A tryptophan at the very end of the target chain offered a broad aromatic surface to a binder, in a site that also held a leucine-rich patch and a cluster of acidic side chains. The target was a 3'-5' exonuclease from Thermotogota, or possibly one domain of it.

Target sequence: MIDPASTRFIAIDTETTGLDPRKGARLTEIAAVTVLADRILEDEVFQELMNPGVSIPLSISKLTGITNEMVKGKPGIKEVLERFFAWVPREAILIFHNAPFDLSFLNHFSEKYGLEGLGNAYCDTVELWVSSQGGRCRLDEILNHLGIVLPHEMRHRAIGDALGTALAFIKLAESIGPAALKRYIHSSGAWNRRPRTW

The starting design was an 83-residue minibinder: MKKKTEDEIVDEMSEHIEVILEDYKEKMSDPDNDLSEEEHFELFVEEIKKSNSDLFDLFVDLFESEEEVKDELEFLFFYYLFR

Backbone model:
Amino acid sequence: MIDPASTRFIAIDTETTGLDPRKGARLTEIAAVTVLADRILEDEVFQELMNPGVSIPLSISKLTGITNEMVKGKPGIKEVLERFFAWVPREAILIFHNAPFDLSFLNHFSEKYGLEGLGNAYCDTVELWVSSQGGRCRLDEILNHLGIVLPHEMRHRAIGDALGTALAFIKLAESIGPAALKRYIHSSGAWNRRPRTW
Amino acid sequence: MKKKTEDEIVDEMSEHIEVILEDYKEKMSDPDNDLSEEEHFELFVEEIKKSNSDLFDLFVDLFESEEEVKDELEFLFFYYLFR
């Protein structure tokens, strides 16, 4: 049985140059926020830009606010993932919004660089939302329904979306209850699944 | 004559895509829907071409190949549905 009062949940978001790392898309930003006892721990946050090693398409830069100039001179993907994986507690449960997307990138680059990936259990706010309200939704729509407001400038940057994911998780987990939440926690083996085709 | 910048064309295309995608949200969620996500994307591209061909032509001119256009539209389409 999961006890939210004693279990760390880590809401993770990644920003990328495209949809599929096997088609050349690369990471540009990763952020994570820690949830414990229904609260975000403001001093347990990860946030790093990284140099993707490829040009960022204009439409993606306009959406995320991450430009080629911003990532110029930043550490590469391997260095940032090494720091990120060391930062994540082994016993934490990860939270993603649309987990197959982020997992496809984390798994791809872990394998590419020979890194020991994260073995953590995880849950997906899309899945929690569908189980409680029905219908697939973007993070913006979930946040709006739950009455959660984020500053405009934070959306589509990894830290803002990680925060939004964490806040959505807190409300959805409270609504579902700890016994039902357990059904939506996937083991570490499950997060190596192939991403959806796109 | 037309002096739209690349930034303006991308902004207008993103707004146009958002309008079209409101229609697709319910279609994607319908349990009776047999179309794959890729098939939905193909219909989406056709709707863009039909609904605002002038904007589509301007957007195409930003790229060197049809494959680059398709990749960009694919990102925009799936981003609005799943992120």

All structures and binding outcomes here were computational estimates, and none was measured.

At the start, the binder's first helix lay against target L58, S59 and K62. Its fourth helix presented aromatic side chains to target L19, L63 and the tryptophan, W198, while its last residue, R83, paired with target D13 and E15. Each trial introduced mutations into the best binder so far, called the template.

In trial 1, D30S was predicted to match the template as a binder. Binder D30 sat in a loop with no consistent target contact, which may explain why its charge seemed dispensable. The variant's placement was uncertain, however, and the template stayed.

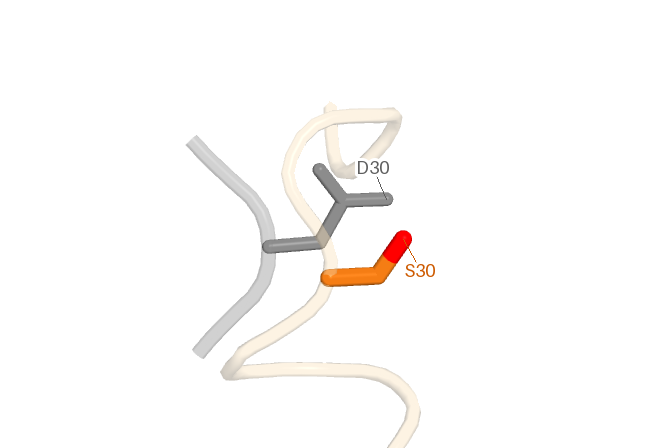
Binder D30S overlaid on the earlier pose, with the old side chain gray and the new one orange; target residues, blue in close-ups, are too distant to appear. Here and below, any dashes link polar atoms that lie close in one sampled model; the text goes by what most predictions agree on, which may be fewer bonds.

In trial 2, the E72N and F78P mutations hurt predicted binding. Binder E72 had hydrogen-bonded to target S59, and F78 had rested against target L19 and W198. No reliable pose emerged. Asparagine has a shorter reach, and proline both removes the aromatic ring and tends to disrupt a helix, so either could have been responsible.

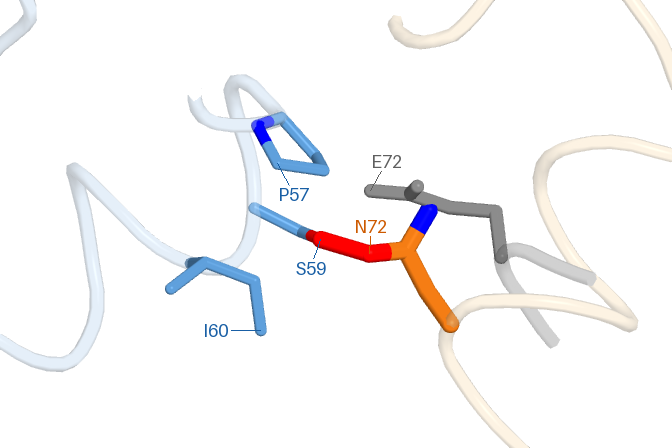
Binder E72N beside target P57, S59 and I60.

Introducing E6F and F75R in trial 3 gave looser modelled binding. Binder E6 had touched target L58, while F75 had nestled among target G18, L19, I60 and L63. Burying a charge in that nonpolar patch would plausibly be costly, but the variant could not be placed with confidence, and E6F may have contributed.

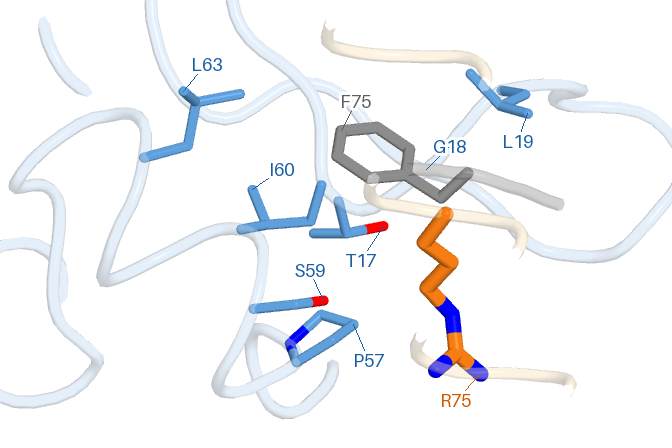
Binder F75R among target G18, L19, I60 and L63.

The E37D and R83E variant of trial 4 was predicted to keep about the template's affinity, and was not adopted. Binder E37, in the second helix, had touched target W198, and R83 had formed salt bridges with target D13 and E15. Reversing a charge beside those acids would ordinarily be unfavorable. The old contacts did not explain this tolerance, and the new pose was uncertain.

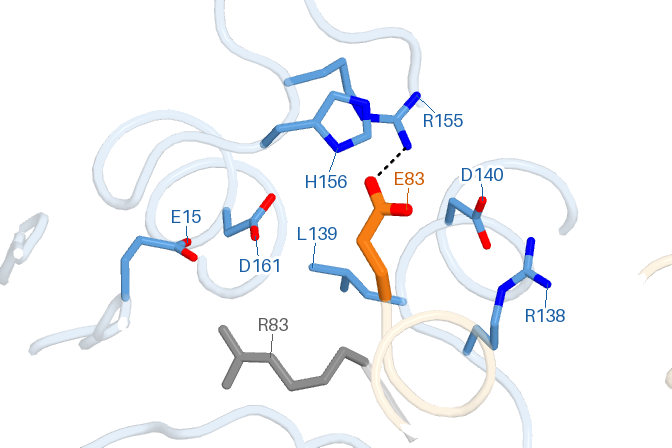
Binder R83E near target E15, R138, H156 and D161.

In trial 5, F75Y and Y79F together helped this binder's predicted binding. Binder Y75 kept the contacts with target G18, L19, I60 and L63. Binder F79 stayed against target L63 and H156, though without the hydrogen bond to the histidine, and binder F63 and L76 gained contacts with target L58 and L63, respectively. Moving the hydroxyl between rings may have let the helix settle better. Both mutations entered the template.

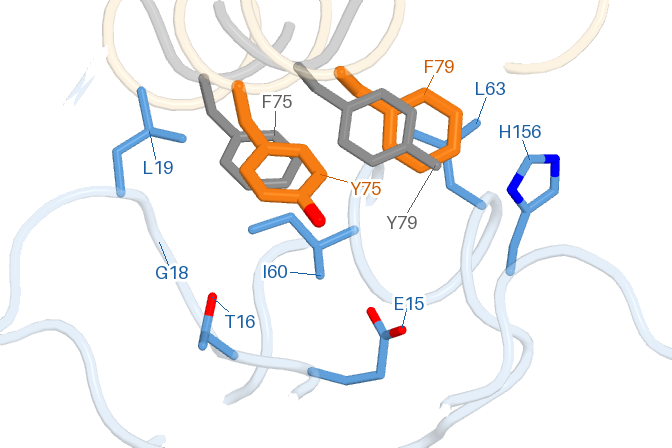
Binder F75Y and Y79F with target G18, L19, I60, L63 and H156.

Judged against that template, E38D and F78W in trial 6 conferred essentially no change in computed binding. Binder D38 gained a salt bridge to target R196, which W78 also reached while keeping the old ring's contacts with target L19 and F101. Binder E72 lost its hydrogen bonds to the target backbone, perhaps offsetting those gains. Neither mutation was kept.

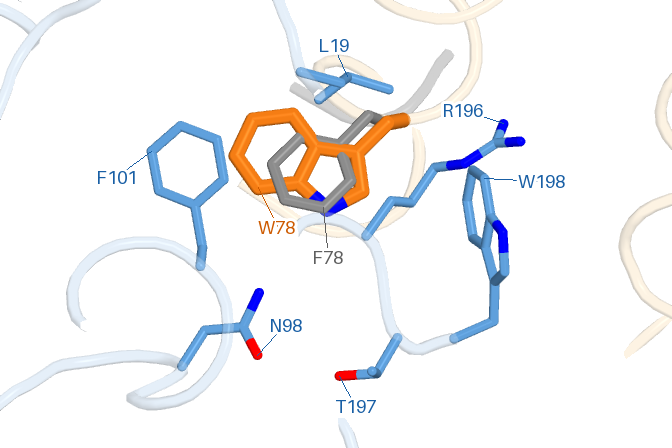
Binder F78W with target L19, F101, R196 and W198.

With D7Q, trial 7 left the template by far the better predicted binder. Binder D7, in the first helix, had only grazed target K62. Removing its negative charge may have weakened an attraction to the lysine, but so slight a contact hardly explained so large a loss, and the variant had no dependable pose.

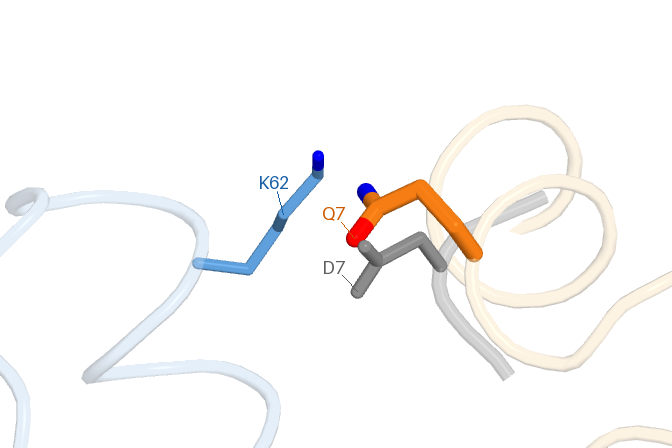
Binder D7Q overlaid on the earlier pose, beside target K62.

In trial 8, the R83K mutation helped predicted binding and was carried forward. Lysine kept the salt bridges to target D13 and E15 and the backbone hydrogen bond with L139, while giving up arginine's links to target D161 and T14. Its compact charged tip may have fitted the acidic cluster more easily, although the contacts alone did not account for the gain.

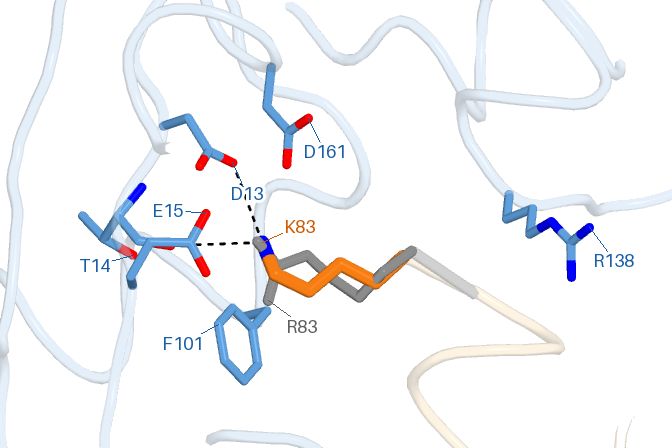
Binder R83K with target D13, T14, E15 and D161.

Introducing E38M and E74Q in trial 9 loosened modelled binding. Binder position 38 still only brushed target W198, while Q74 made fuller contact with target L19. Elsewhere, the backbones of binder Y80 and F82 lost hydrogen bonds to target R138 and H97, which may have outweighed the added packing.

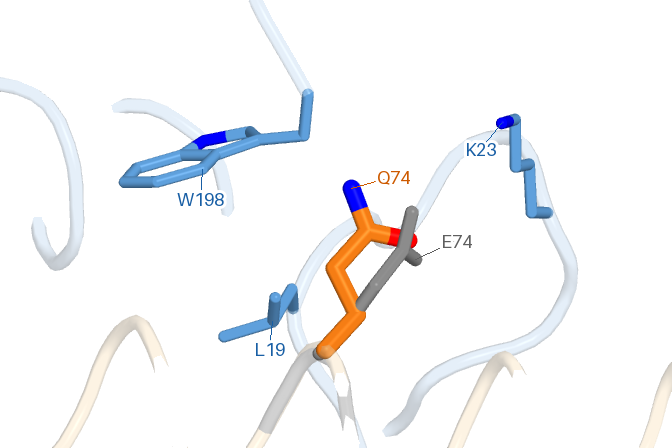
Binder E74Q with target L19, K23 and W198.

The F79Y and K83W variant of trial 10 was predicted to lose affinity. Binder position 79 stayed on target L63. Binder W83 lay against target D13, L139 and D161, but lysine's salt bridges and backbone hydrogen bond were gone. A bulky neutral ring probably suited the acids poorly, though its effect could not be separated from that of F79Y.

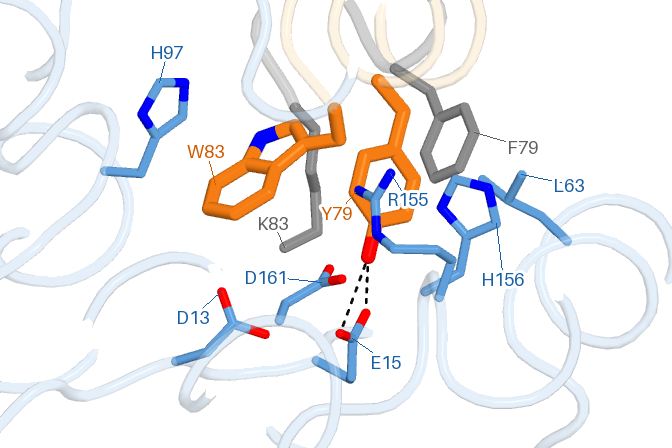
Binder K83W and F79Y with target D13, E15, L63 and D161.

In trial 11, F79V and F82I greatly hindered this binder's predicted binding. Binder F79 had covered target L63, and F82 had lain against target R136 and W198, with its backbone bonded to target H97. No trustworthy pose was found. Valine and isoleucine are hydrophobic, but smaller and branched near the backbone, so they may have failed to fill the rings' space.

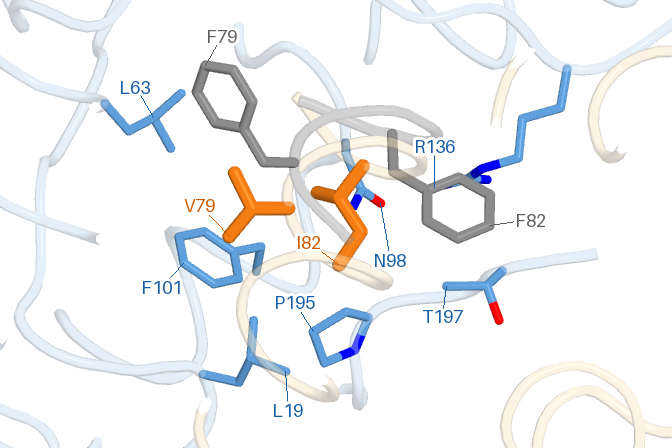
Binder F82I and F79V with target L19, L63, F101 and R136.

Judged against the template, E74R in trial 12 conferred greatly diminished computed binding. Binder E74 had made only glancing contact with target L19. Arginine may have been repelled by nearby target K23, but the variant's placement was too uncertain to confirm this.

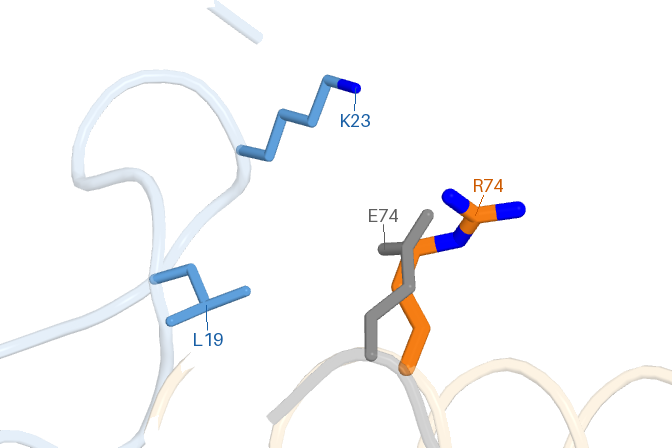
Binder E74R beside target L19 and K23.

With S14L and E74R, trial 13 was predicted to outperform the template by a wide margin. Binder S14 had made no lasting contact, whereas L14 reached from the first helix to target S59, K62 and L63. Binder D7 also gained a salt bridge to target K62, while R74 sat near the like charge of target K23. Because E74R alone had done so poorly on the same template, the gain pointed to S14L, probably through added hydrophobic packing. Both mutations were carried forward.

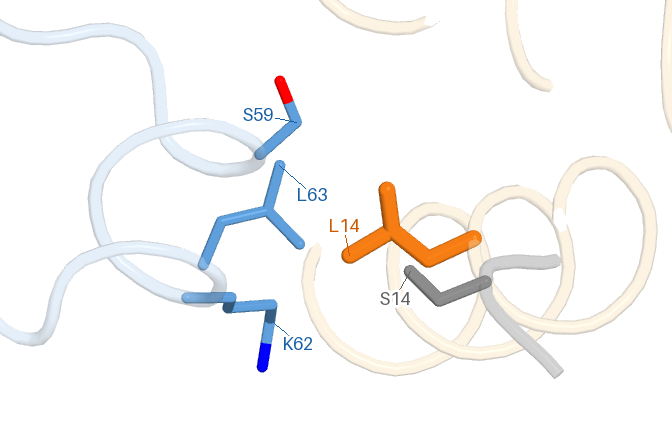
Binder S14L beside target S59, K62 and L63.

In trial 14, the V69L and L76I mutations helped predicted binding, and both joined the template. Before and after, binder position 69 had no stable target contact and position 76 only skimmed target S59 and L63. Binder Y75 regained contact with target L63, so the fourth helix may have shifted subtly, but the mutated residues' own contacts explained little.

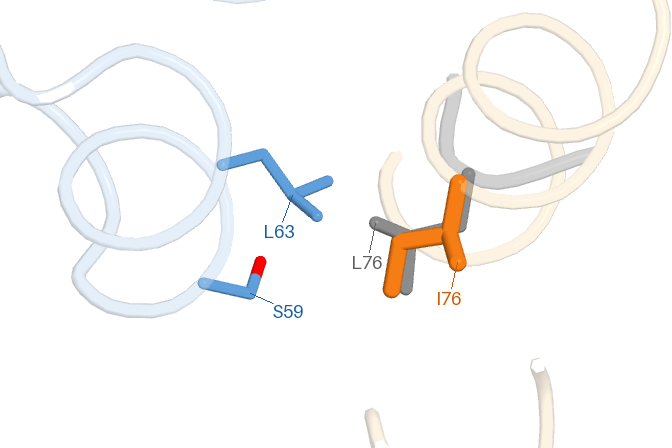
Binder L76I beside target S59 and L63.

Introducing F77V and L81I in trial 15 left modelled binding about steady, and the template stood. Binder V77 kept its predecessor's contact with target W198, which binder I81, L21 and F44 now touched too. The backbone hydrogen bond between binder position 81 and target R138 disappeared, possibly cancelling the benefit of the extra packing.

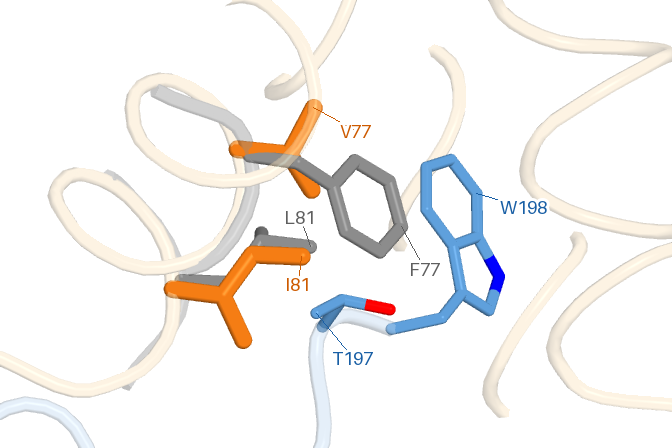
Binder L81I and F77V beside target T197 and W198.

The D71K and E72K variant of trial 16 was predicted to lose a great deal of affinity. Binder D71 had formed a salt bridge with target K23, and E72 a hydrogen bond with target S59. The new pose was unresolved, but the charge reversals plausibly disrupted both interactions and added repulsion near target K23.

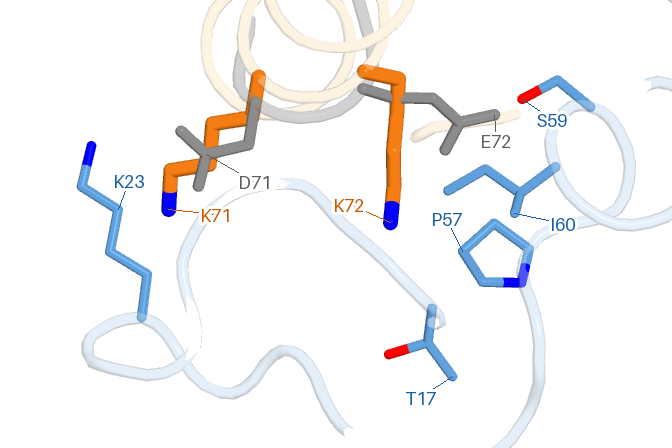
Binder E72K and D71K overlaid on the earlier pose, near target K23, S59 and I60.

In trial 17, Y75K and F79W severely hindered this binder's predicted binding. Where binder Y75 had spanned target G18, L19, I60 and L63, lysine touched only I60. Binder W79 kept target L63 but lost H156, and the bridge from binder D71 to target K23 broke. Uncovering the nonpolar patch was a likely cause, although neither mutation was tested alone.

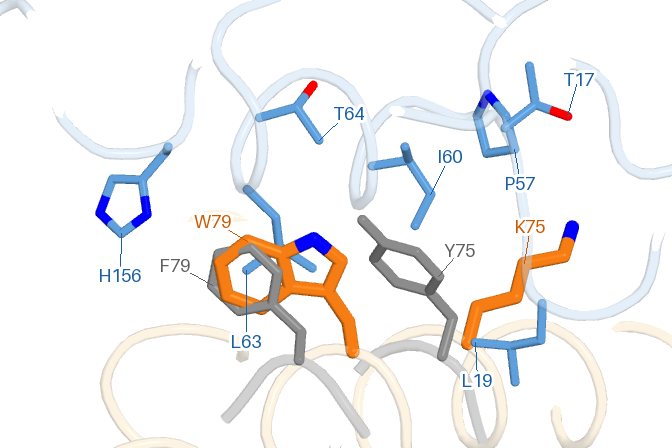
Binder Y75K and F79W with target L19, I60, L63 and H156.

The best design overall came from trial 14 and was predicted to bind far better than the start. It carried S14L, V69L, E74R, F75Y, L76I, Y79F and R83K.

Final sequence: MKKKTEDEIVDEMLEHIEVILEDYKEKMSDPDNDLSEEEHFELFVEEIKKSNSDLFDLFVDLFESEEELKDELRYIFFFYLFK

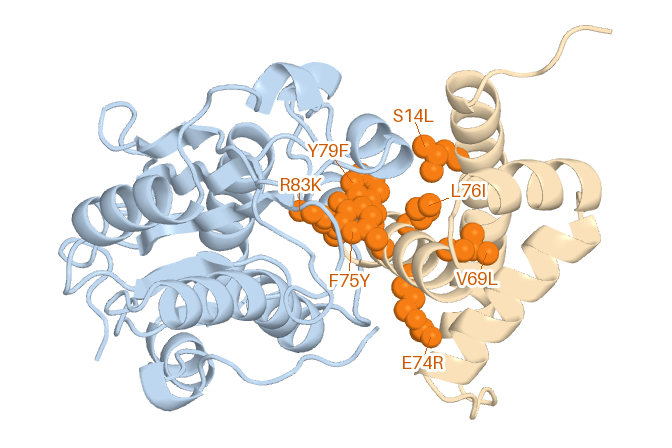
The whole final complex, with the target pale blue, the binder pale orange and side chains that differ from the start shown as orange spheres.

The predictions favored an aromatic face on the binder's fourth helix: Y75 over target G18, L19, I60 and L63, F78 against target L19 and F101, F79 against target L63 and H156, and F82 against target R136 and W198. Tryptophan appeared tolerable at binder position 78. On the first helix, they favored leucine at position 14, which joined V10 on the target surface around S59 and K62.

Around that core, the favored design placed acids at binder positions 7 and 11 for target K62, at 71 for target K23 and at 72 for target S59. Lysine was preferred to arginine at 83, facing target D13 and E15, although the tolerated glutamate variant left the need for a positive charge in doubt. Binder R74 was carried along with no evidence that it helped.

The predictions argued against D7Q, and against E74R without L14. With less certainty, because the mutations came in pairs, they also argued against positive charges at binder positions 71, 72 and 75, proline at 78, smaller branched residues at 79 and 82, and a bulky neutral ring at 83.